The target was the calponin-homology (CH) domain of Ras guanine nucleotide exchange factor P from Dictyostelium discoideum.

Target sequence: FIIDNQVLDWIFNQTKTKISKPICESLKNGVALCKIINLIKPNTIKKINLNSSIFSYRENLTNFTKGCESIGMTEDMSRFQELVFEDKESAVLQLLYSLMKFSE

Starting minibinder, 81 residues: SPPTYKELQNRNMKNMKRLRRRLLAAANGESVAAADAIGDDDEEGTGEKVTPTGDAIDDALMAVWDKEMKVIKAALDAAEQ

Co-folded model of the target and the binder:
Amino acid sequence: FIIDNQVLDWIFNQTKTKISKPICESLKNGVALCKIINLIKPNTIKKINLNSSIFSYRENLTNFTKGCESIGMTEDMSRFQELVFEDKESAVLQLLYSLMKFSE
Amino acid sequence: SPPTYKELQNRNMKNMKRLRRRLLAAANGESVAAADAIGDDDEEGTGEKVTPTGDAIDDALMAVWDKEMKVIKAALDAAEQ
């Protein structure tokens, strides 16, 4: 899909993080996503957890979706974390495409 | 009006962070009351040490998270339909 490539290229260009397949597995630590929010609006996400604990992944993803709301995004991102852990790749990429377009 | 999925998810994360602080304090022989006093969203142990005990606690917390999120989703689905 064209949207898939655009989102992955955008994430790489913004964060220098190459997102490999499986895409949800590569995104689940939330680090690249939190960095993107802070690039859009500095100091939005105060802490990005870098350890490899699954709890830290969920904290990062929760902070990411709160960040999306705080920057004014209208798309409902509250189910994003669930979609990532359920490996719902297409839905995750569609939500990230919405974020990409919001940021432009 | 009833709480939204978003509000309940955020509350669940706050509860899990508080529980995590209490469990880590107990596992390290530290004051649980002092861990509770950190409170709010000021818990900034993001330089947190990854230890075998901490990994086990985080695994247990993820089981609690998954259970609570399933209950929340079921309750909201039932209220909607």

All structures and changes in binding were predicted by computation, and none was checked by measurement.

Round 1 introduced M13→Y and D66→T into the starting binder, a combination predicted to be damaging. M13, in helix 1, had rested against target F55, R58, E59 and T62, while D66, in helix 3, had formed a salt bridge with target R58. The variant could not be placed reliably on the target. Crowding by the rigid tyrosine ring and loss of the charge pair were both plausible causes, and the starting design remained the incumbent.

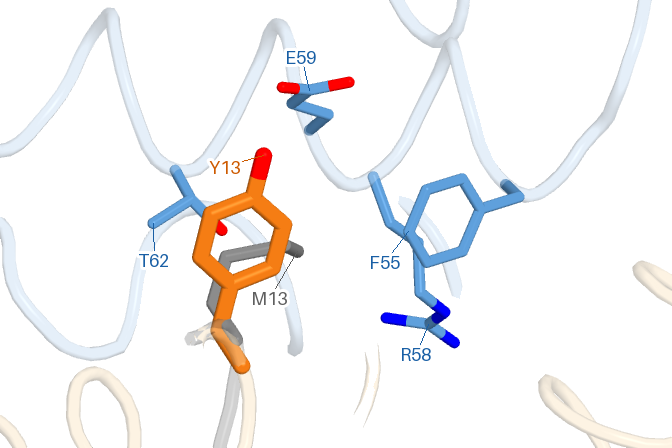
M13→Y overlaid on the earlier pose, with the old side chain in gray, the new one in orange, and target F55, R58, E59 and T62 in blue. In every panel, a dashed line is a polar contact in that particular model; the description keeps to bonds found in a majority of the models.

In round 2, M13→K with T46→D was also predicted to be damaging. No dependable binding mode emerged. Lysine placed a positive charge where the uncharged methionine had lain against target R58, and aspartate replaced a loop threonine that had hydrogen-bonded to target K47. This round alone could not separate the two effects.

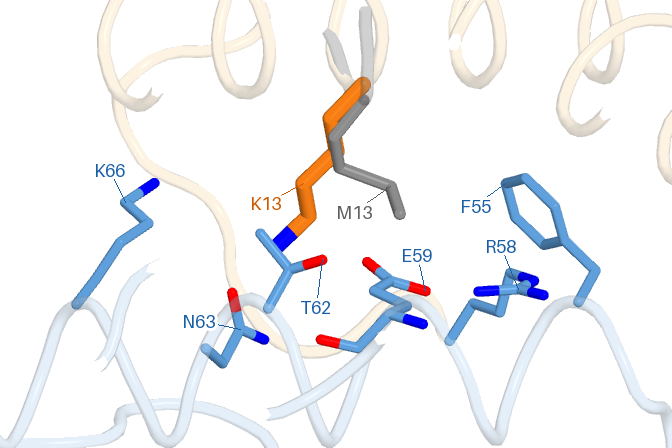
M13→K overlaid on the earlier pose, among target F55, R58, E59, T62, N63 and K66.

Round 3 paired T46→D with S31→D and was predicted to be tolerated, leaving the incumbent in place. Loop position 31 made no consistent target contact in either form. D46 gave up the hydrogen bond to target K47 and only grazed target N49. That bond therefore appeared dispensable, which pointed to M13→K as the likelier problem in round 2.

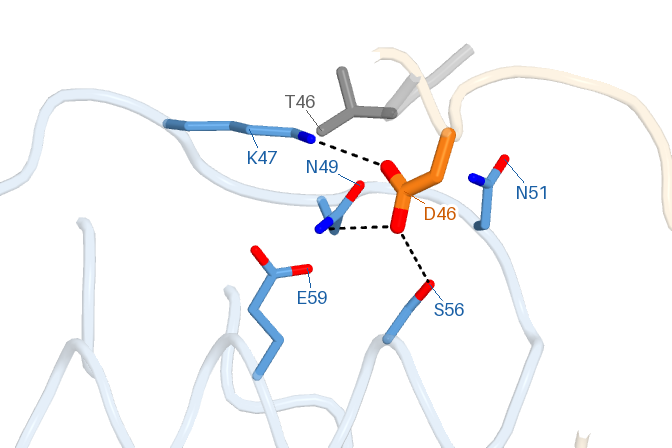
T46→D near target K47, N49 and N51, with the old binder overlaid on the new pose.

K6→E and D58→H, tested in round 4, were predicted to be damaging. In helix 1, K6 had formed a salt bridge with target E69 and touched target S78. In helix 3, D58 had hydrogen-bonded to target S53 and lain against target F55. The variant's placement was uncertain, but glutamate would be expected to repel E69, and histidine may have been a poor replacement for a compact hydrogen-bond acceptor.

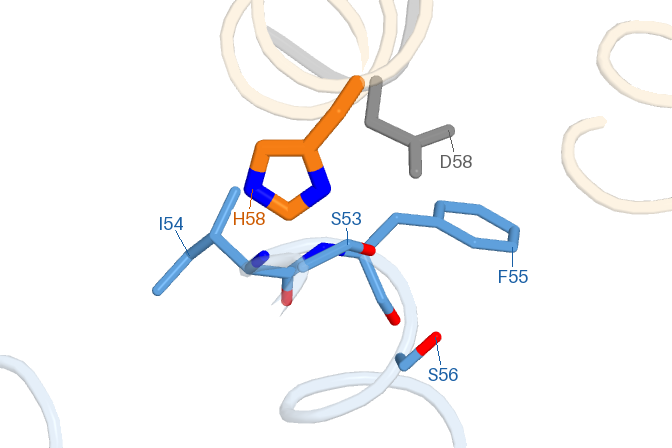
D58→H overlaid on the earlier pose, beside target S53, I54, F55 and S56.

Round 5 combined V50→L with D59→E, and the pair was predicted to be advantageous. The binder's loop leucine kept the contact that valine had made with target N51. Position 59 in helix 3, previously without a steady partner, now brushed target I54, and binder M62 exchanged its contact with target F55 for one with target F85. Both substitutions added reach while conserving chemistry, which may have improved the fit, although neither was tested alone. This variant became the incumbent.

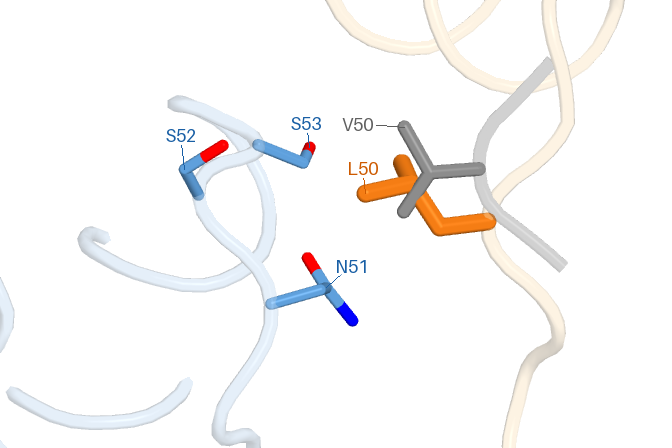
V50→L beside target N51, S52 and S53.

For round 6, Q9→H with D58→L was predicted to be severely damaging. Both original residues had made hydrogen bonds, Q9 from helix 1 to the backbone of target S78, and D58 to target S53. No trustworthy complex was obtained. A leucine side chain cannot hydrogen-bond, and histidine holds its polar atoms in a different geometry from glutamine, so either or both bonds may have been lost.

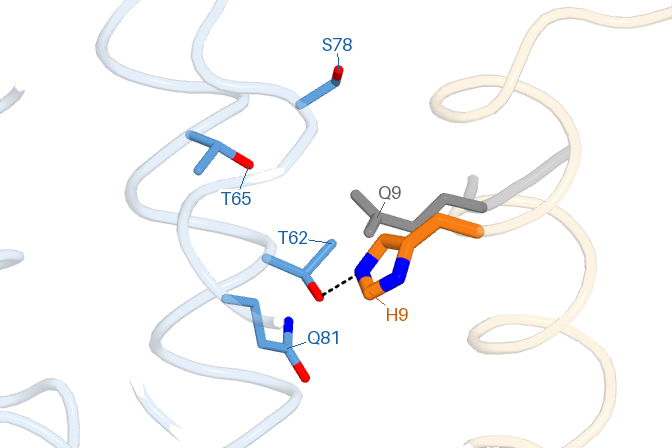
Q9→H with target T62, T65, S78 and Q81.

The binder substitutions L50→F and L61→W followed in round 7 and were predicted to be strongly damaging. The loop leucine had contacted target N51, and L61 in helix 3 had leaned on target F55. Large aromatic rings may have overfilled spaces that accommodated leucine, but the modelled complex was too uncertain to show this.

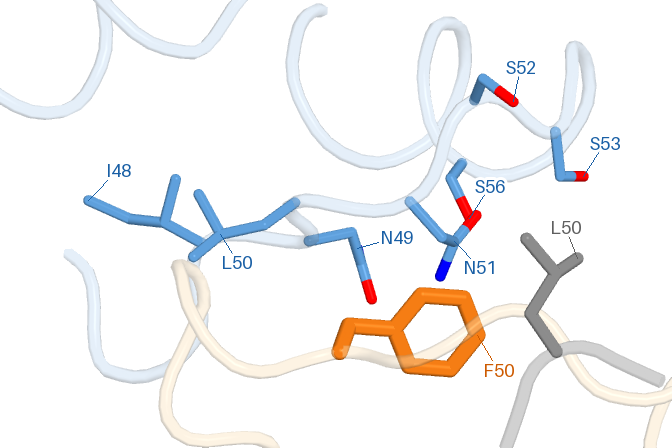
Binder L50→F overlaid on the earlier pose, alongside target I48 through S53 and S56.

Round 8 tested R20→V with E43→D, which was predicted to be highly damaging. R20 had reached from helix 1 to target F55, whereas E43 in the loop had only skimmed target K47. The variant lacked a well-defined binding mode. Valine is much shorter than arginine and less favorable in a helix, so lost coverage of F55 was a reasonable explanation, though a contribution from E43→D could not be excluded.

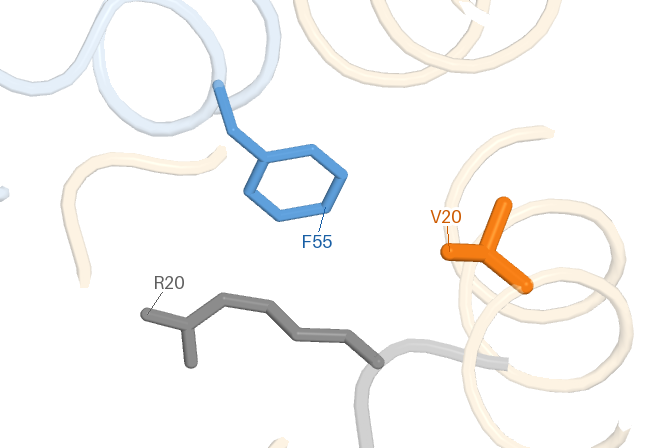
R20→V overlaid on the earlier pose, next to target F55.

In round 9, the single substitution L76→V was predicted to be advantageous. L76, in helix 3, had no persistent target contact, and the smaller valine made only a marginal one with target R79. The contacts did not explain the gain. V76 joined L50 and E59 in the new incumbent.

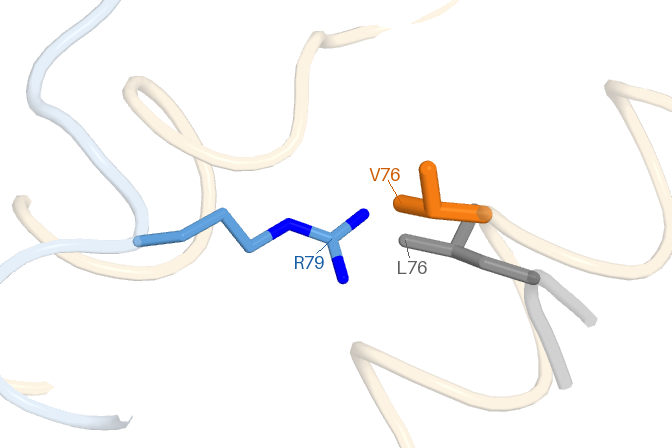
L76→V near target R79.

M62→R, made alone in round 10, was predicted to be severely damaging. From helix 3, methionine had nestled against target I54, R58 and F85, and the arginine variant could not be positioned with confidence. Two hydrophobic side chains and a positive one probably made a poor environment for another positive charge, echoing the suspected difficulty with lysine at binder position 13.

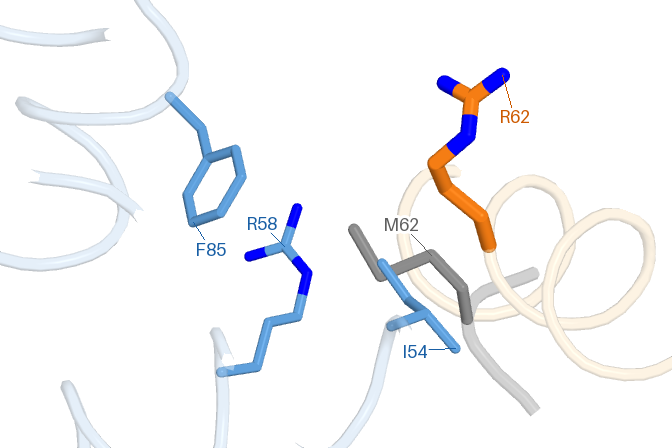
M62→R among target I54, R58 and F85.

Round 11 examined Q9→Y, which was predicted to be strongly damaging. Tyrosine traded the hydrogen bond to the backbone of target S78 for bonds to target T62 and Q81, and also rested on T62. Elsewhere, binder M13 gained contact with target F55 and binder K73 moved clear of the like-charged target R79, but binder K6 and M62 lost their packing against target E69 and F85, respectively. The larger ring may have shifted how the helices sat, at a cost that the new hydrogen bonds did not repay.

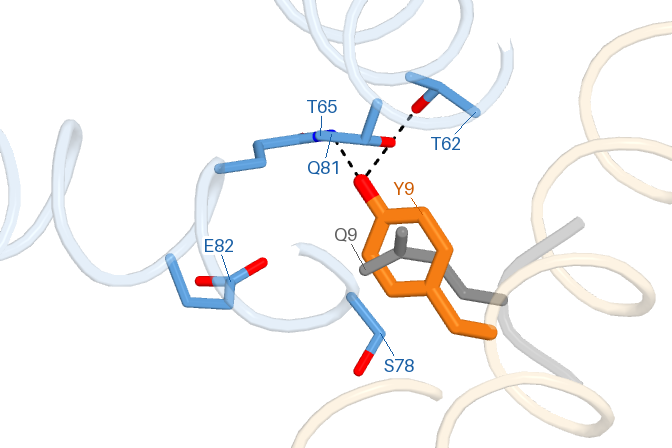
Q9→Y with target T62, T65, S78, Q81 and E82.

With N10→E, round 12 produced a change predicted to be tolerated, and the incumbent was retained. This helix 1 position stayed against target K66, but the new carboxylate also lay close to target E69. Any attraction to the lysine may have been cancelled by repulsion from the glutamate.

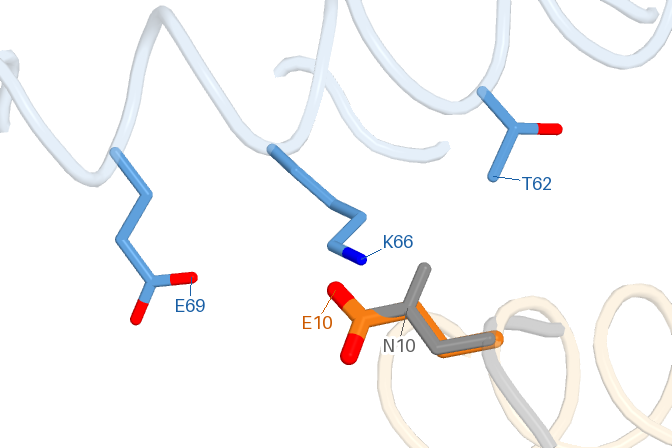
N10→E beside target T62, K66 and E69.

Y5→S in round 13 was predicted to be highly damaging. Near the start of helix 1, the tyrosine had covered target S78 and R79. Serine offers far less surface, and no reliable complex was modelled with it, suggesting that the ring helped to anchor this end of the helix.

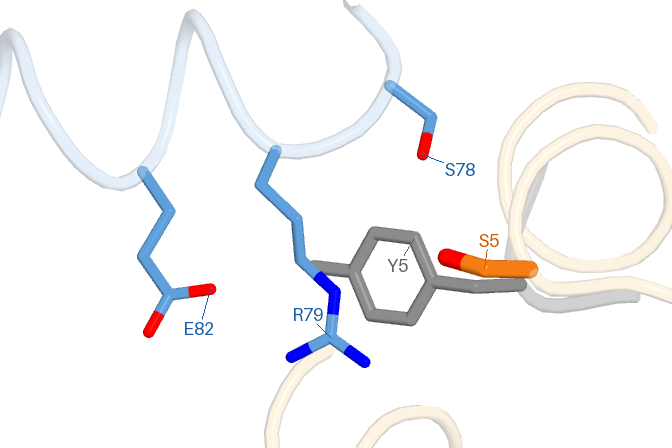
Y5→S overlaid on the earlier pose, near target S78, R79 and E82.

Round 14 made two substitutions in helix 3, D55→Y and L61→V, which together were predicted to be strongly advantageous. Whereas D55 had lacked a steady partner, Y55 lay across target S52 and S53 and hydrogen-bonded to the S52 backbone. V61 preserved the contact with target F55. In the binder loop, E43 gained a salt bridge to target K47, and G45 a backbone hydrogen bond to target K46. Binder M13 gained contact with target F55 as M16 and K17 lost it, and M62 left target F85.

The tyrosine plausibly extended the interface along the target loop, but its effect was not separated from that of the valine. Both substitutions were carried into the incumbent.

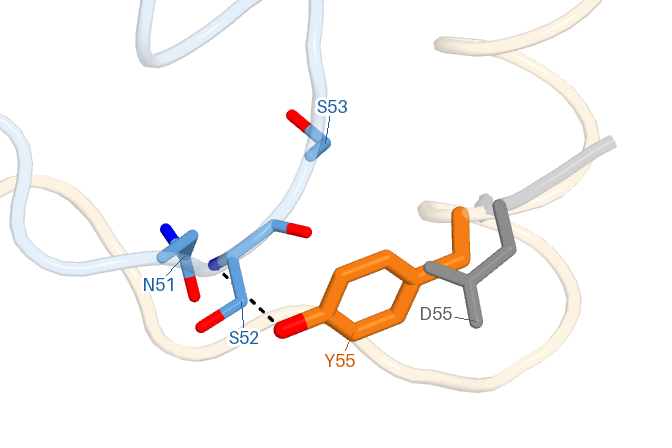
D55→Y alongside target N51, S52 and S53.

In round 15, E44→A with W65→Y was predicted to be severely damaging. E44 in the loop had lain against target K46, while alanine only brushed target K46 and K47. In helix 3, tyrosine kept tryptophan's contact with target R58, and D66 gained a salt bridge to that arginine. However, hydrogen bonds disappeared between binder T46 and target L50, binder L50 and target N51, and binder Y55 and target S52. A looser hold on the target loop could account for the result, with either substitution potentially responsible.

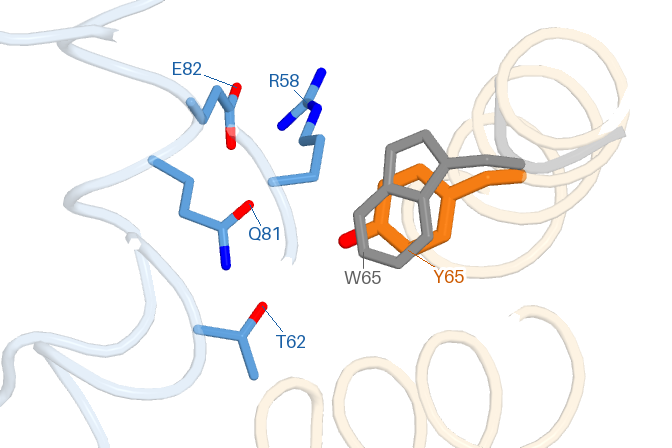
W65→Y with target R58, T62, Q81 and E82.

Round 16 combined M16→F with the reversal V61→L, and the pair was predicted to be tolerated, without displacing the incumbent. Phenylalanine in helix 1 made fuller contact with target F55 than methionine had. L61 kept its contact with that ring, and binder K17 regained one. Target K47 gained a salt bridge with binder E48, but lost packing with E43 and came near the like-charged R20. Hydrogen bonds from binder L50 and Y55 to target N51 and S52 were also lost, so gains and losses may have balanced. The tolerance of leucine hinted that Y55 mattered more than V61 in round 14, although M16→F clouded the comparison.

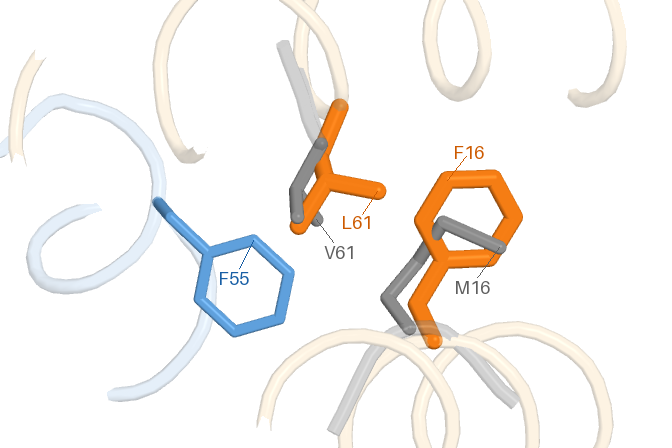
V61→L and M16→F around target F55.

The highest-ranked design was the round 14 variant, which carried V50→L, D55→Y, D59→E, L61→V and L76→V. Relative to the start, this set was predicted to be strongly advantageous, and the interface was modelled with confidence.

Final sequence: SPPTYKELQNRNMKNMKRLRRRLLAAANGESVAAADAIGDDDEEGTGEKLTPTGYAIDEAVMAVWDKEMKVIKAAVDAAEQ

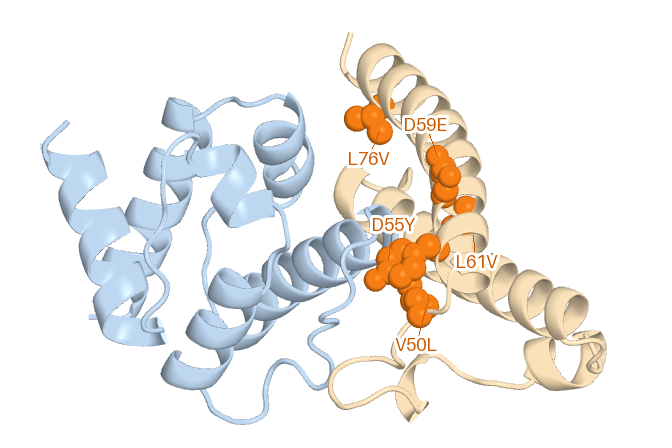
The whole final complex, with the target in pale blue, the binder in pale orange, and side chains that differ from the start as orange spheres.

Overall, the predictions favored a binder that covered the target helix bearing I54, F55 and R58 with flexible, uncharged side chains at positions 13 and 62, supported by valine or leucine at 61, the long R20, and W65 against R58. Along the target's K46–S53 loop, they favored tyrosine at 55, a compact hydrogen-bond acceptor at 58, leucine at 50, and an acidic binder loop able to make backbone hydrogen bonds. Near target S78 and R79, the preferred residues were a broad tyrosine ring at 5, glutamine at 9 and, for unclear reasons, valine at 76. Binder lysines 6, 17 and 73 complemented target E69, E59 and E82, respectively.

The clearest changes to avoid, each tested alone, were arginine at 62, tyrosine at 9 and serine at 5. Paired substitutions argued less directly against lysine or tyrosine at 13, charge reversal at 6, replacing D58, large aromatic rings at 50 and 61, and smaller side chains at 20, 44 and 65. Added contacts did not improve predicted binding in the variants that lost hydrogen bonds to the target's loops.